# Substitutions in a nanobody against a Spirochaetota carrier domain

Target, from a Spirochaetota carrier domain-containing protein: MNPSEKDIEQFIIIRDIISKVTKINKDEIMINSRLYEELKVDPFYSAEIKLLIEEAFHVAINDIEVMNVANIRDIIEIVNEYLQSPDSDFD

Starting nanobody: QVQLVESGGGVVQPGRSLRLSCAASGSLSDVYVMGWYRQAPGKQRELVASINIVFDYTNYADSVKGRFTISRDNSKNTMYLQMNSLKPEDTAVYYCYAKELTVVSGRVPRYTEYWGQGTQVTVSS

Structure prediction before any mutation:
Amino acid sequence: MNPSEKDIEQFIIIRDIISKVTKINKDEIMINSRLYEELKVDPFYSAEIKLLIEEAFHVAINDIEVMNVANIRDIIEIVNEYLQSPDSDFD
Amino acid sequence: QVQLVESGGGVVQPGRSLRLSCAASGSLSDVYVMGWYRQAPGKQRELVASINIVFDYTNYADSVKGRFTISRDNSKNTMYLQMNSLKPEDTAVYYCYAKELTVVSGRVPRYTEYWGQGTQVTVSS
Repeated sequence: MNPSEKDIEQFIIIRDIISKVTKINKDEIMINSRLYEELKVDPFYSAEIKLLIEEAFHVAINDIEVMNVANIRDIIEIVNEYLQSPDSDFD
Repeated sequence: QVQLVESGGGVVQPGRSLRLSCAASGSLSDVYVMGWYRQAPGKQRELVASINIVFDYTNYADSVKGRFTISRDNSKNTMYLQMNSLKPEDTAVYYCYAKELTVVSGRVPRYTEYWGQGTQVTVSS
């Protein structure tokens, strides 16, 4: 399934959040880049990154789901799951 | 800004191969698609091949599928179009292009397209 332009927008938003918080050059951050193993993102910043992603997409992401994230592709899948959710508590 | 410079065009006989190169420079962080369009005399510009840089998938026009291959180097600064089994119908000016998406908080996303000057490919006996 080919990604939509929406998926590309989500990638850029998430990449820029990670770059801003961690100071990693956004040119080094790819959709499949391993956040911790390759990019060496300090897990200390995970809570701030999650909060900024939640604010940008108007979603509330389960903390357990964030702990298993390897890359931005995983984050996009999680965000899209919540955006399609009928759960009105977050709308 | 993104600047694109094509090279590798020329005159070849049918059945032969050419490899086009597109050198990209400037601020490439927000480029999400690169590709090739072509325009034959009297015709509209048409997509030949593209690569989505974010998701790493390729797309080809039906007329070139199986004969042409798009690729890029590890630096992402140079894109290639390998053109095999060339036909007279492939005669055109080939343009490299790039699509940029800029997202700034509180603003509508901005889409920008960049084009090279073109390189002539002529397939004739």

Both chains are numbered sequentially, without antibody numbering. The site spans the target's N-terminal loop, helical residues including I8, E9, I12 and R15, and nearby K26, D27 and I31. The binder's CDR1 makes mostly polar contacts, CDR2 covers P3, I8 and I31, and CDR3 lies along E5, E9, I12 and I13. All structures and outcomes here are computed, not measured.

## Step 1: Y32K+V103I

The calculation disfavors Y32K+V103I against the starting design. Binder Y32 rests on target I8, and V103 on I12 and I13. The variant cannot be placed reliably, so its contacts are unknown, and the start remains the running best.

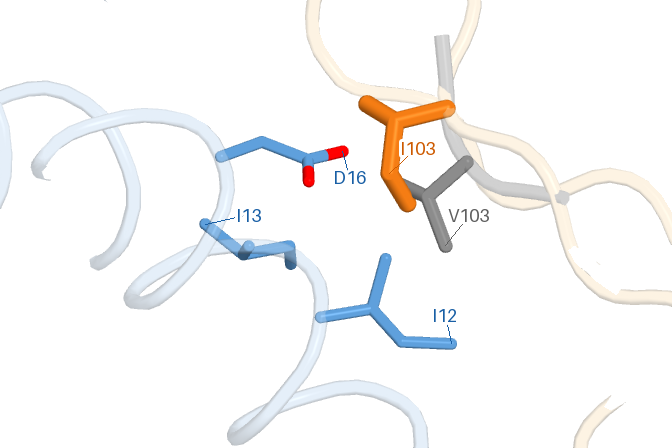
V103I near target I12, I13 and D16, with the old side chain gray, the new one orange and target residues blue. Only one of the repeated predictions is pictured each time, with dashes for its possible hydrogen bonds; the text counts only contacts that most of the models share.

## Step 2: F55Y

F55Y is predicted to stabilize the complex and becomes the running best. This CDR2 ring keeps target P3, D7, I8 and I31 and now reaches R73, plausibly because the hydroxyl suits the patch's polar rim. Elsewhere, binder Y32 gains a hydrogen bond to target E5, while S29 loses contact with K26.

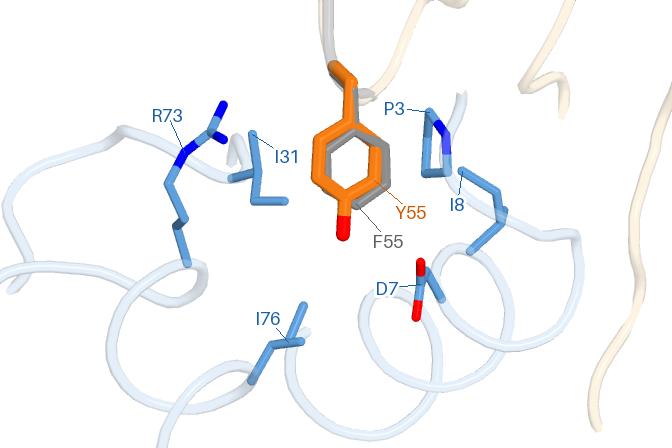
F55Y among target P3, D7, I8, I31 and R73.

## Step 3: Y57Q+P109K

Predicted binding is weaker with Y57Q+P109K, which is dropped. Binder Y57 lies against target N2 and P3, and P109 against E9. Lysine could in principle pair with E9, but no dependable pose emerges.

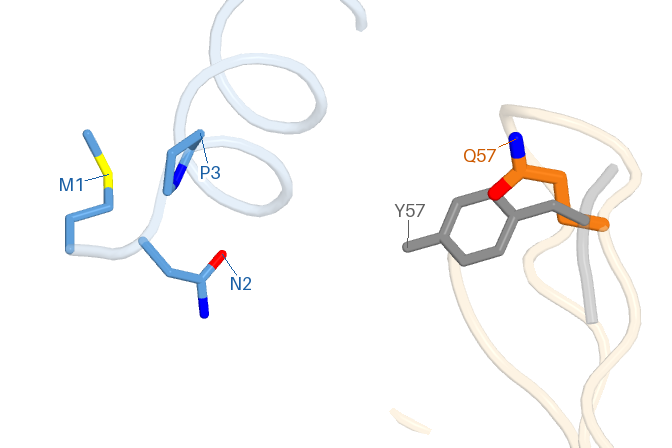
Y57Q near target M1, N2 and P3.

## Step 4: Y55L+Y57R

Y55L+Y57R is inferior by the score and is set aside. It removes both CDR2 rings around target P3, perhaps sacrificing flat packing surface, though the binding geometry is uncertain.

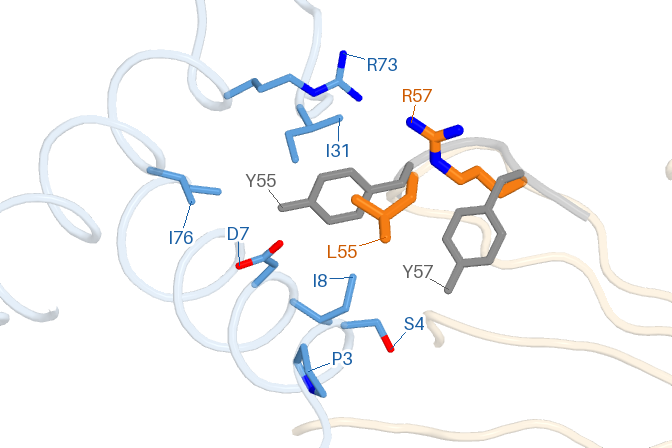
Y55L+Y57R near target P3, D7, I8 and I31.

## Step 5: D30E+Y111F

D30E+Y111F is expected to reduce affinity sharply and is discarded. Binder D30 forms a salt bridge with target R15, and Y111 touches E5. One substitution lengthens the acid and the other removes a hydroxyl; without a reliable pose, neither can be singled out.

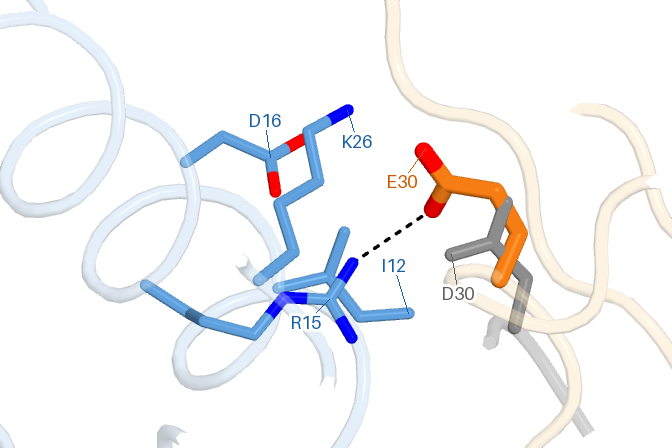
D30E near target R15, D16 and K26.

## Step 6: R107G

The calculation disfavors R107G, leaving the running best unchanged. Binder R107, in CDR3, has no persistent target contact, and the variant's placement is uncertain, so contacts do not explain the result.

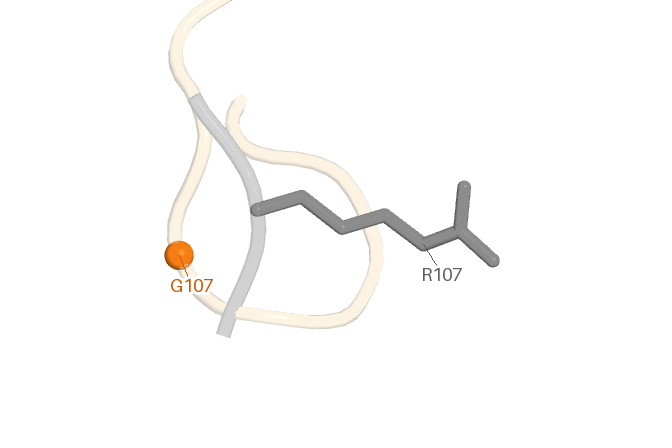
R107G laid onto the earlier design's pose, with no target residue close enough to draw.

## Step 7: S29N+Y111F

Predicted binding is much weaker for S29N+Y111F, and it is dropped. Binder S29 hydrogen-bonds to target D27 and, through backbone, to R15. No trustworthy pose results. Y111F is shared with step 5, making it a suspect, but it is never tested alone.

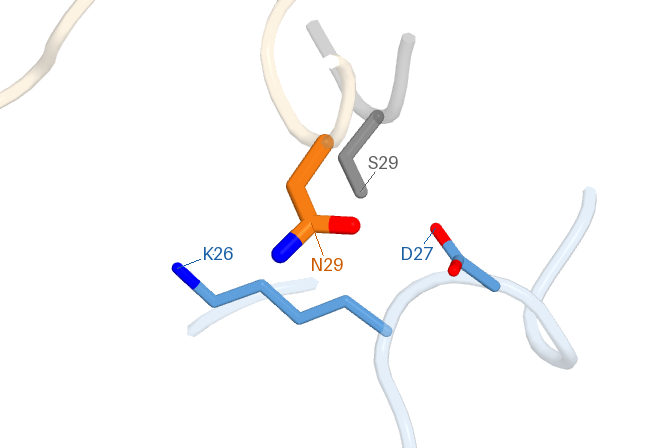
S29N beside target K26 and D27.

## Step 8: N59R

N59R is predicted to destabilize the complex greatly and is not kept. Binder N59, in CDR2, hydrogen-bonds to target N2. A long, charged arginine may not fit there, although no reliable structure confirms this.

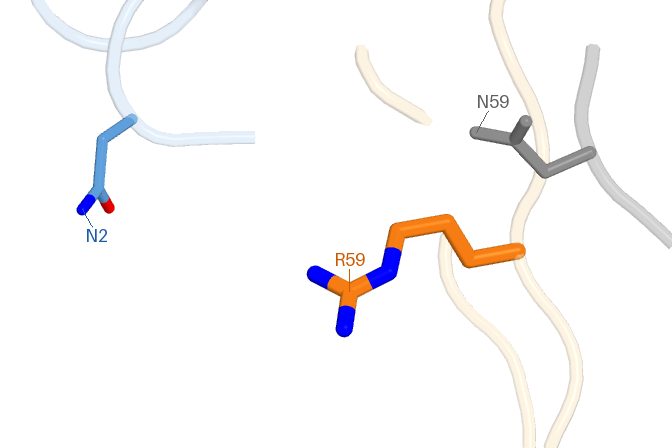
N59R beside target N2.

## Step 9: Y55H+Y57R

By the score, Y55H+Y57R is far inferior, and the running best stands. The pose is again unresolved. Only position 55 differs from step 4, suggesting that, alongside R57, polar histidine suits target P3, I8 and I31 even less than leucine.

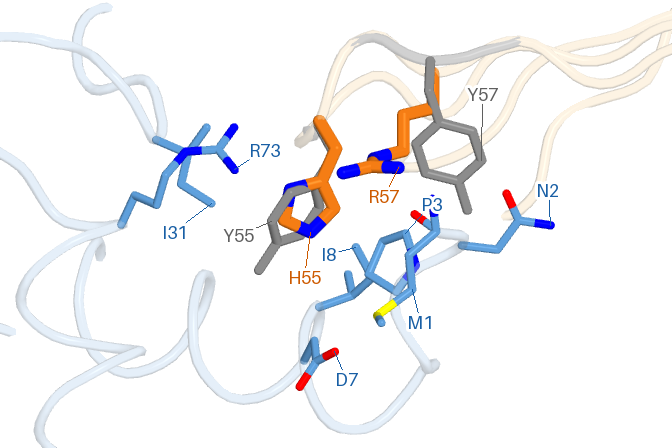
Y55H+Y57R laid onto the earlier design's pose, near target N2, P3, I8 and I31.

## Step 10: L101I+Y111Q

L101I+Y111Q leaves predicted binding about the same and is not adopted. Binder I101 keeps target E9 and I12 but loses I8, while Q111 replaces ring packing against E5 with a hydrogen bond. These changes may offset each other, or both may matter little.

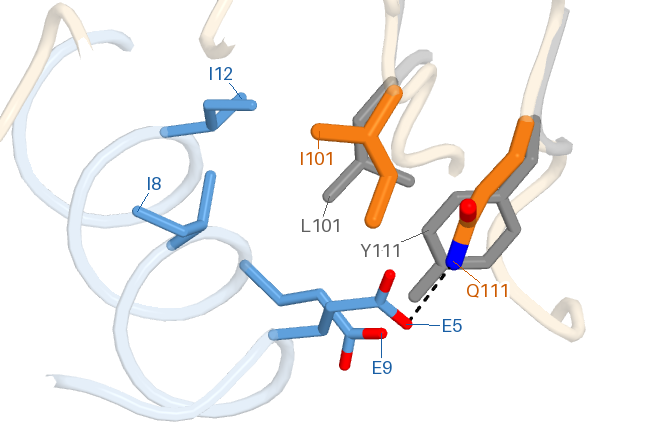
L101I+Y111Q near target E5, I8, E9 and I12.

## Step 11: D30E+P109Y

The calculation strongly disfavors D30E+P109Y, which is discarded. The binder residues facing target R15 and E9 both grow, and no credible pose remains. A second large loss involving D30E hints that the salt bridge needs aspartate's shorter reach.

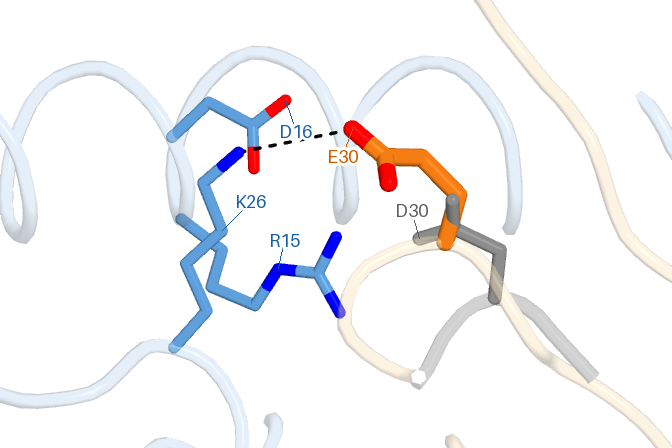
D30E near target R15, D16 and K26.

## Step 12: D30S+Y55F

D30S+Y55F is expected to reduce affinity greatly and is dropped. Its placement is uncertain, whereas the start has a defined interface with the same F55. That implicates D30S, which removes the charge paired with target R15.

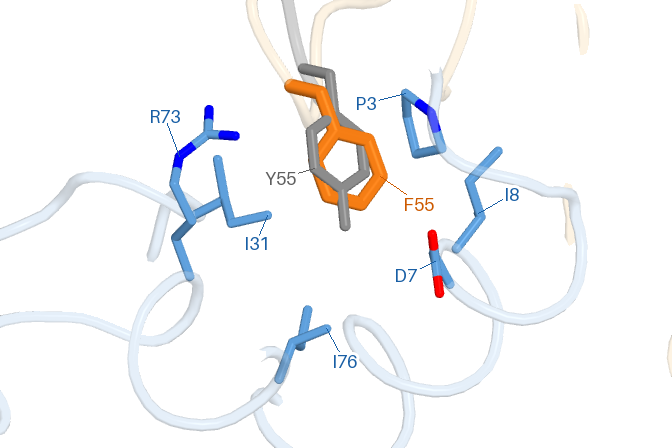
Y55F among target P3, D7, I8, I31 and R73.

## Step 13: V103P+R107G

V103P+R107G is superior by the score and becomes the running best. Binder P103 touches target E9, I12 and I13, as valine does, and G107 has no lasting contact. Binder S29 regains target K26, but N59 loses its bond to N2 and D30 approaches the like-charged D16. Since R107G alone is disfavored, proline probably helps, perhaps by shaping CDR3, though it may need the glycine.

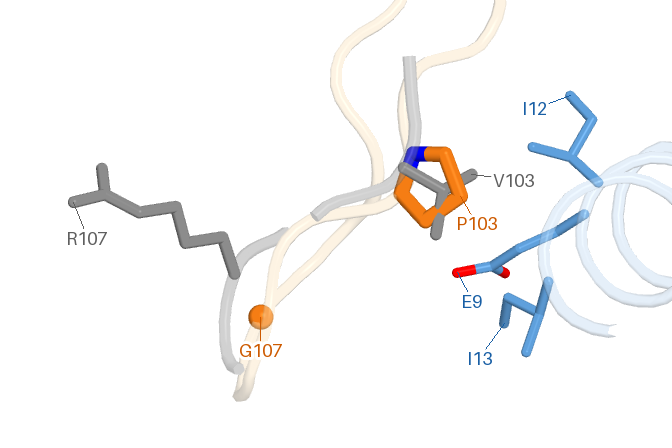
V103P+R107G with target E9, I12 and I13.

## Step 14: Y57I+P109L

Y57I+P109L is predicted to destabilize the complex and is set aside. Binder I57 only grazes the target's N-terminus, where tyrosine sits against N2 and P3, while L109 keeps E9 and adds I13. Binder D30 exchanges proximity to target D16 for a salt bridge with K26, but Y32 loses E5. The losses may outweigh the gains.

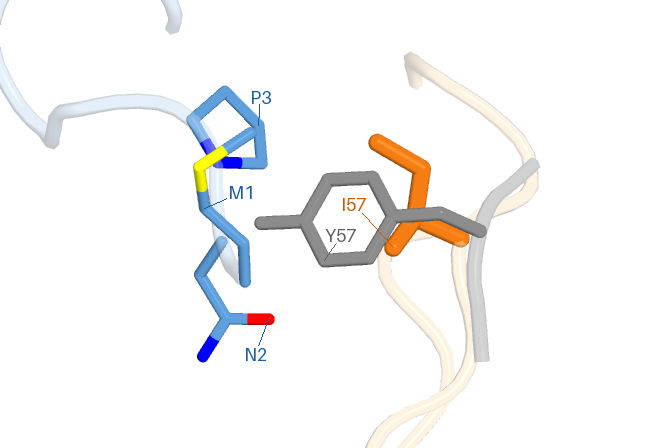
Y57I near target M1, N2 and P3.

## Step 15: N52E

Predicted binding is stronger with N52E, the new running best. In CDR2, asparagine hardly reaches target I8, whereas glutamate lies against both P3 and I8. No salt bridge appears, so length probably matters more than charge.

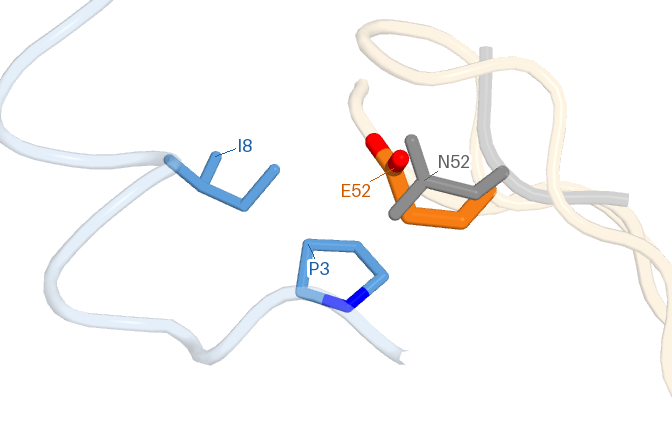
N52E beside target P3 and I8.

## Step 16: G106L+P109L

G106L+P109L is expected to enhance affinity, and both substitutions carry forward. Binder L106 reaches target I17, E55 and A56, where glycine has no stable contact, and L109 extends from E9 to I12 and I13. Both plausibly bury more nonpolar surface. Binder D30 again trades target D16 for K26 and P103 gains D16, while V54 and L101 lose I8.

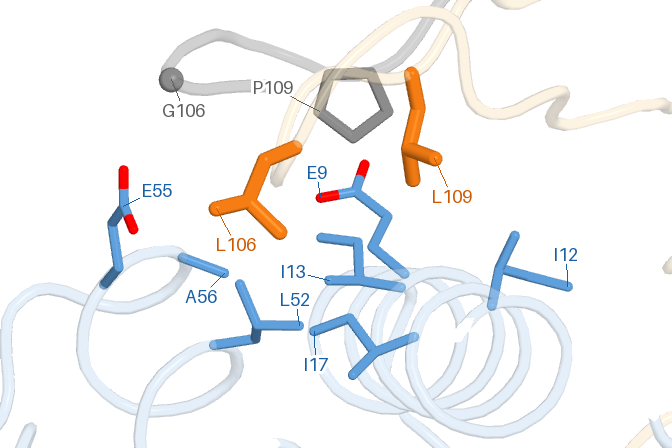
G106L+P109L, with the old binder laid onto the new pose, near target I12, I13, I17, E55 and A56.

## Step 17: Y57F+L109R

The calculation heavily disfavors Y57F+L109R, so neither is kept. Binder F57 preserves contact with target M1, N2 and P3. Binder R109 forms a salt bridge with target E9, as K99 does with E5, but it leaves I12 and I13. Binder L106 also loses target I17, and D30 loses K26. The new ion pairs seemingly cannot repay these losses.

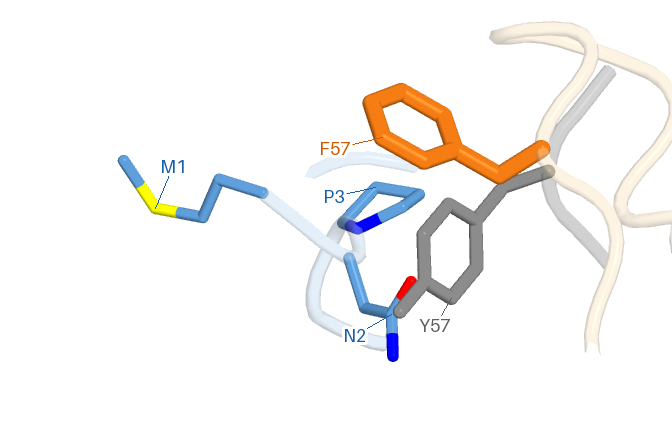
Y57F near target M1, N2 and P3.

## Step 18: Y32K

Y32K is far inferior by the score and is dropped. Binder Y32 hydrogen-bonds to target E5 and rests on I8. Lysine touches I8 and I12 but loses that bond and brings positive charge near target R15, a likely repulsion. Binder E52 also loses target P3.

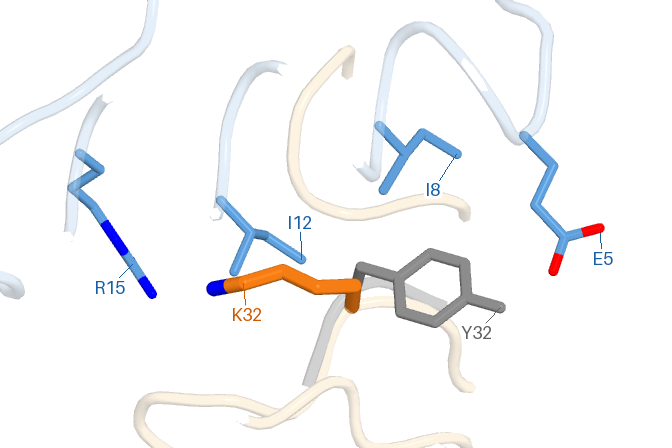
Y32K among target E5, I8, I12 and R15.

## The final design

The overall best comes from step 16 and carries N52E+F55Y+V103P+G106L+R107G+P109L. Its interface is confidently modelled, and predicted binding is much stronger than at the start.

Final sequence: QVQLVESGGGVVQPGRSLRLSCAASGSLSDVYVMGWYRQAPGKQRELVASIEIVYDYTNYADSVKGRFTISRDNSKNTMYLQMNSLKPEDTAVYYCYAKELTPVSLGVLRYTEYWGQGTQVTVSS

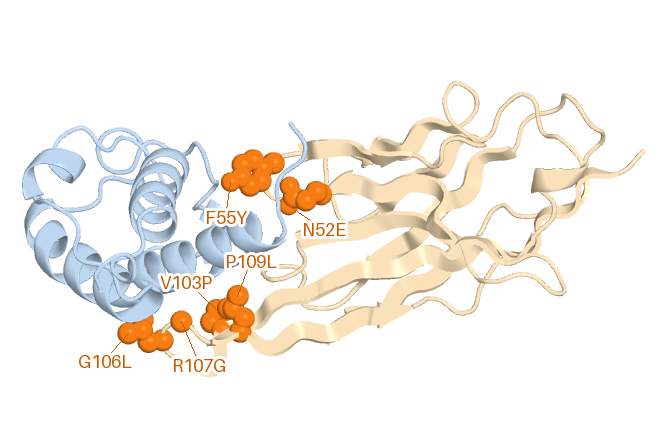
The final complex, with the target pale blue, the binder pale orange and side chains that differ from the start as orange spheres.

## What this target wants

In CDR1, the predictions favor S29 bonding to target R15 and D27, aspartate at 30 pairing with R15 and K26, and tyrosine at 32 spanning E5 and I8. In CDR2, they favor glutamate at 52 and tyrosines at 55 and 57 around target P3, with V54 against F11 and I31. In CDR3, they favor nonpolar coverage of the target's I12, I13 and I17 surface by proline at 103 and leucines at 106 and 109, although these are tested only in pairs.

The predictions argue against lysine at binder position 32, arginine at 59, and glycine at 107 without P103. With less certainty, they also argue against replacing D30, removing the CDR2 rings, or giving up hydrophobic contact at 109 for a salt bridge.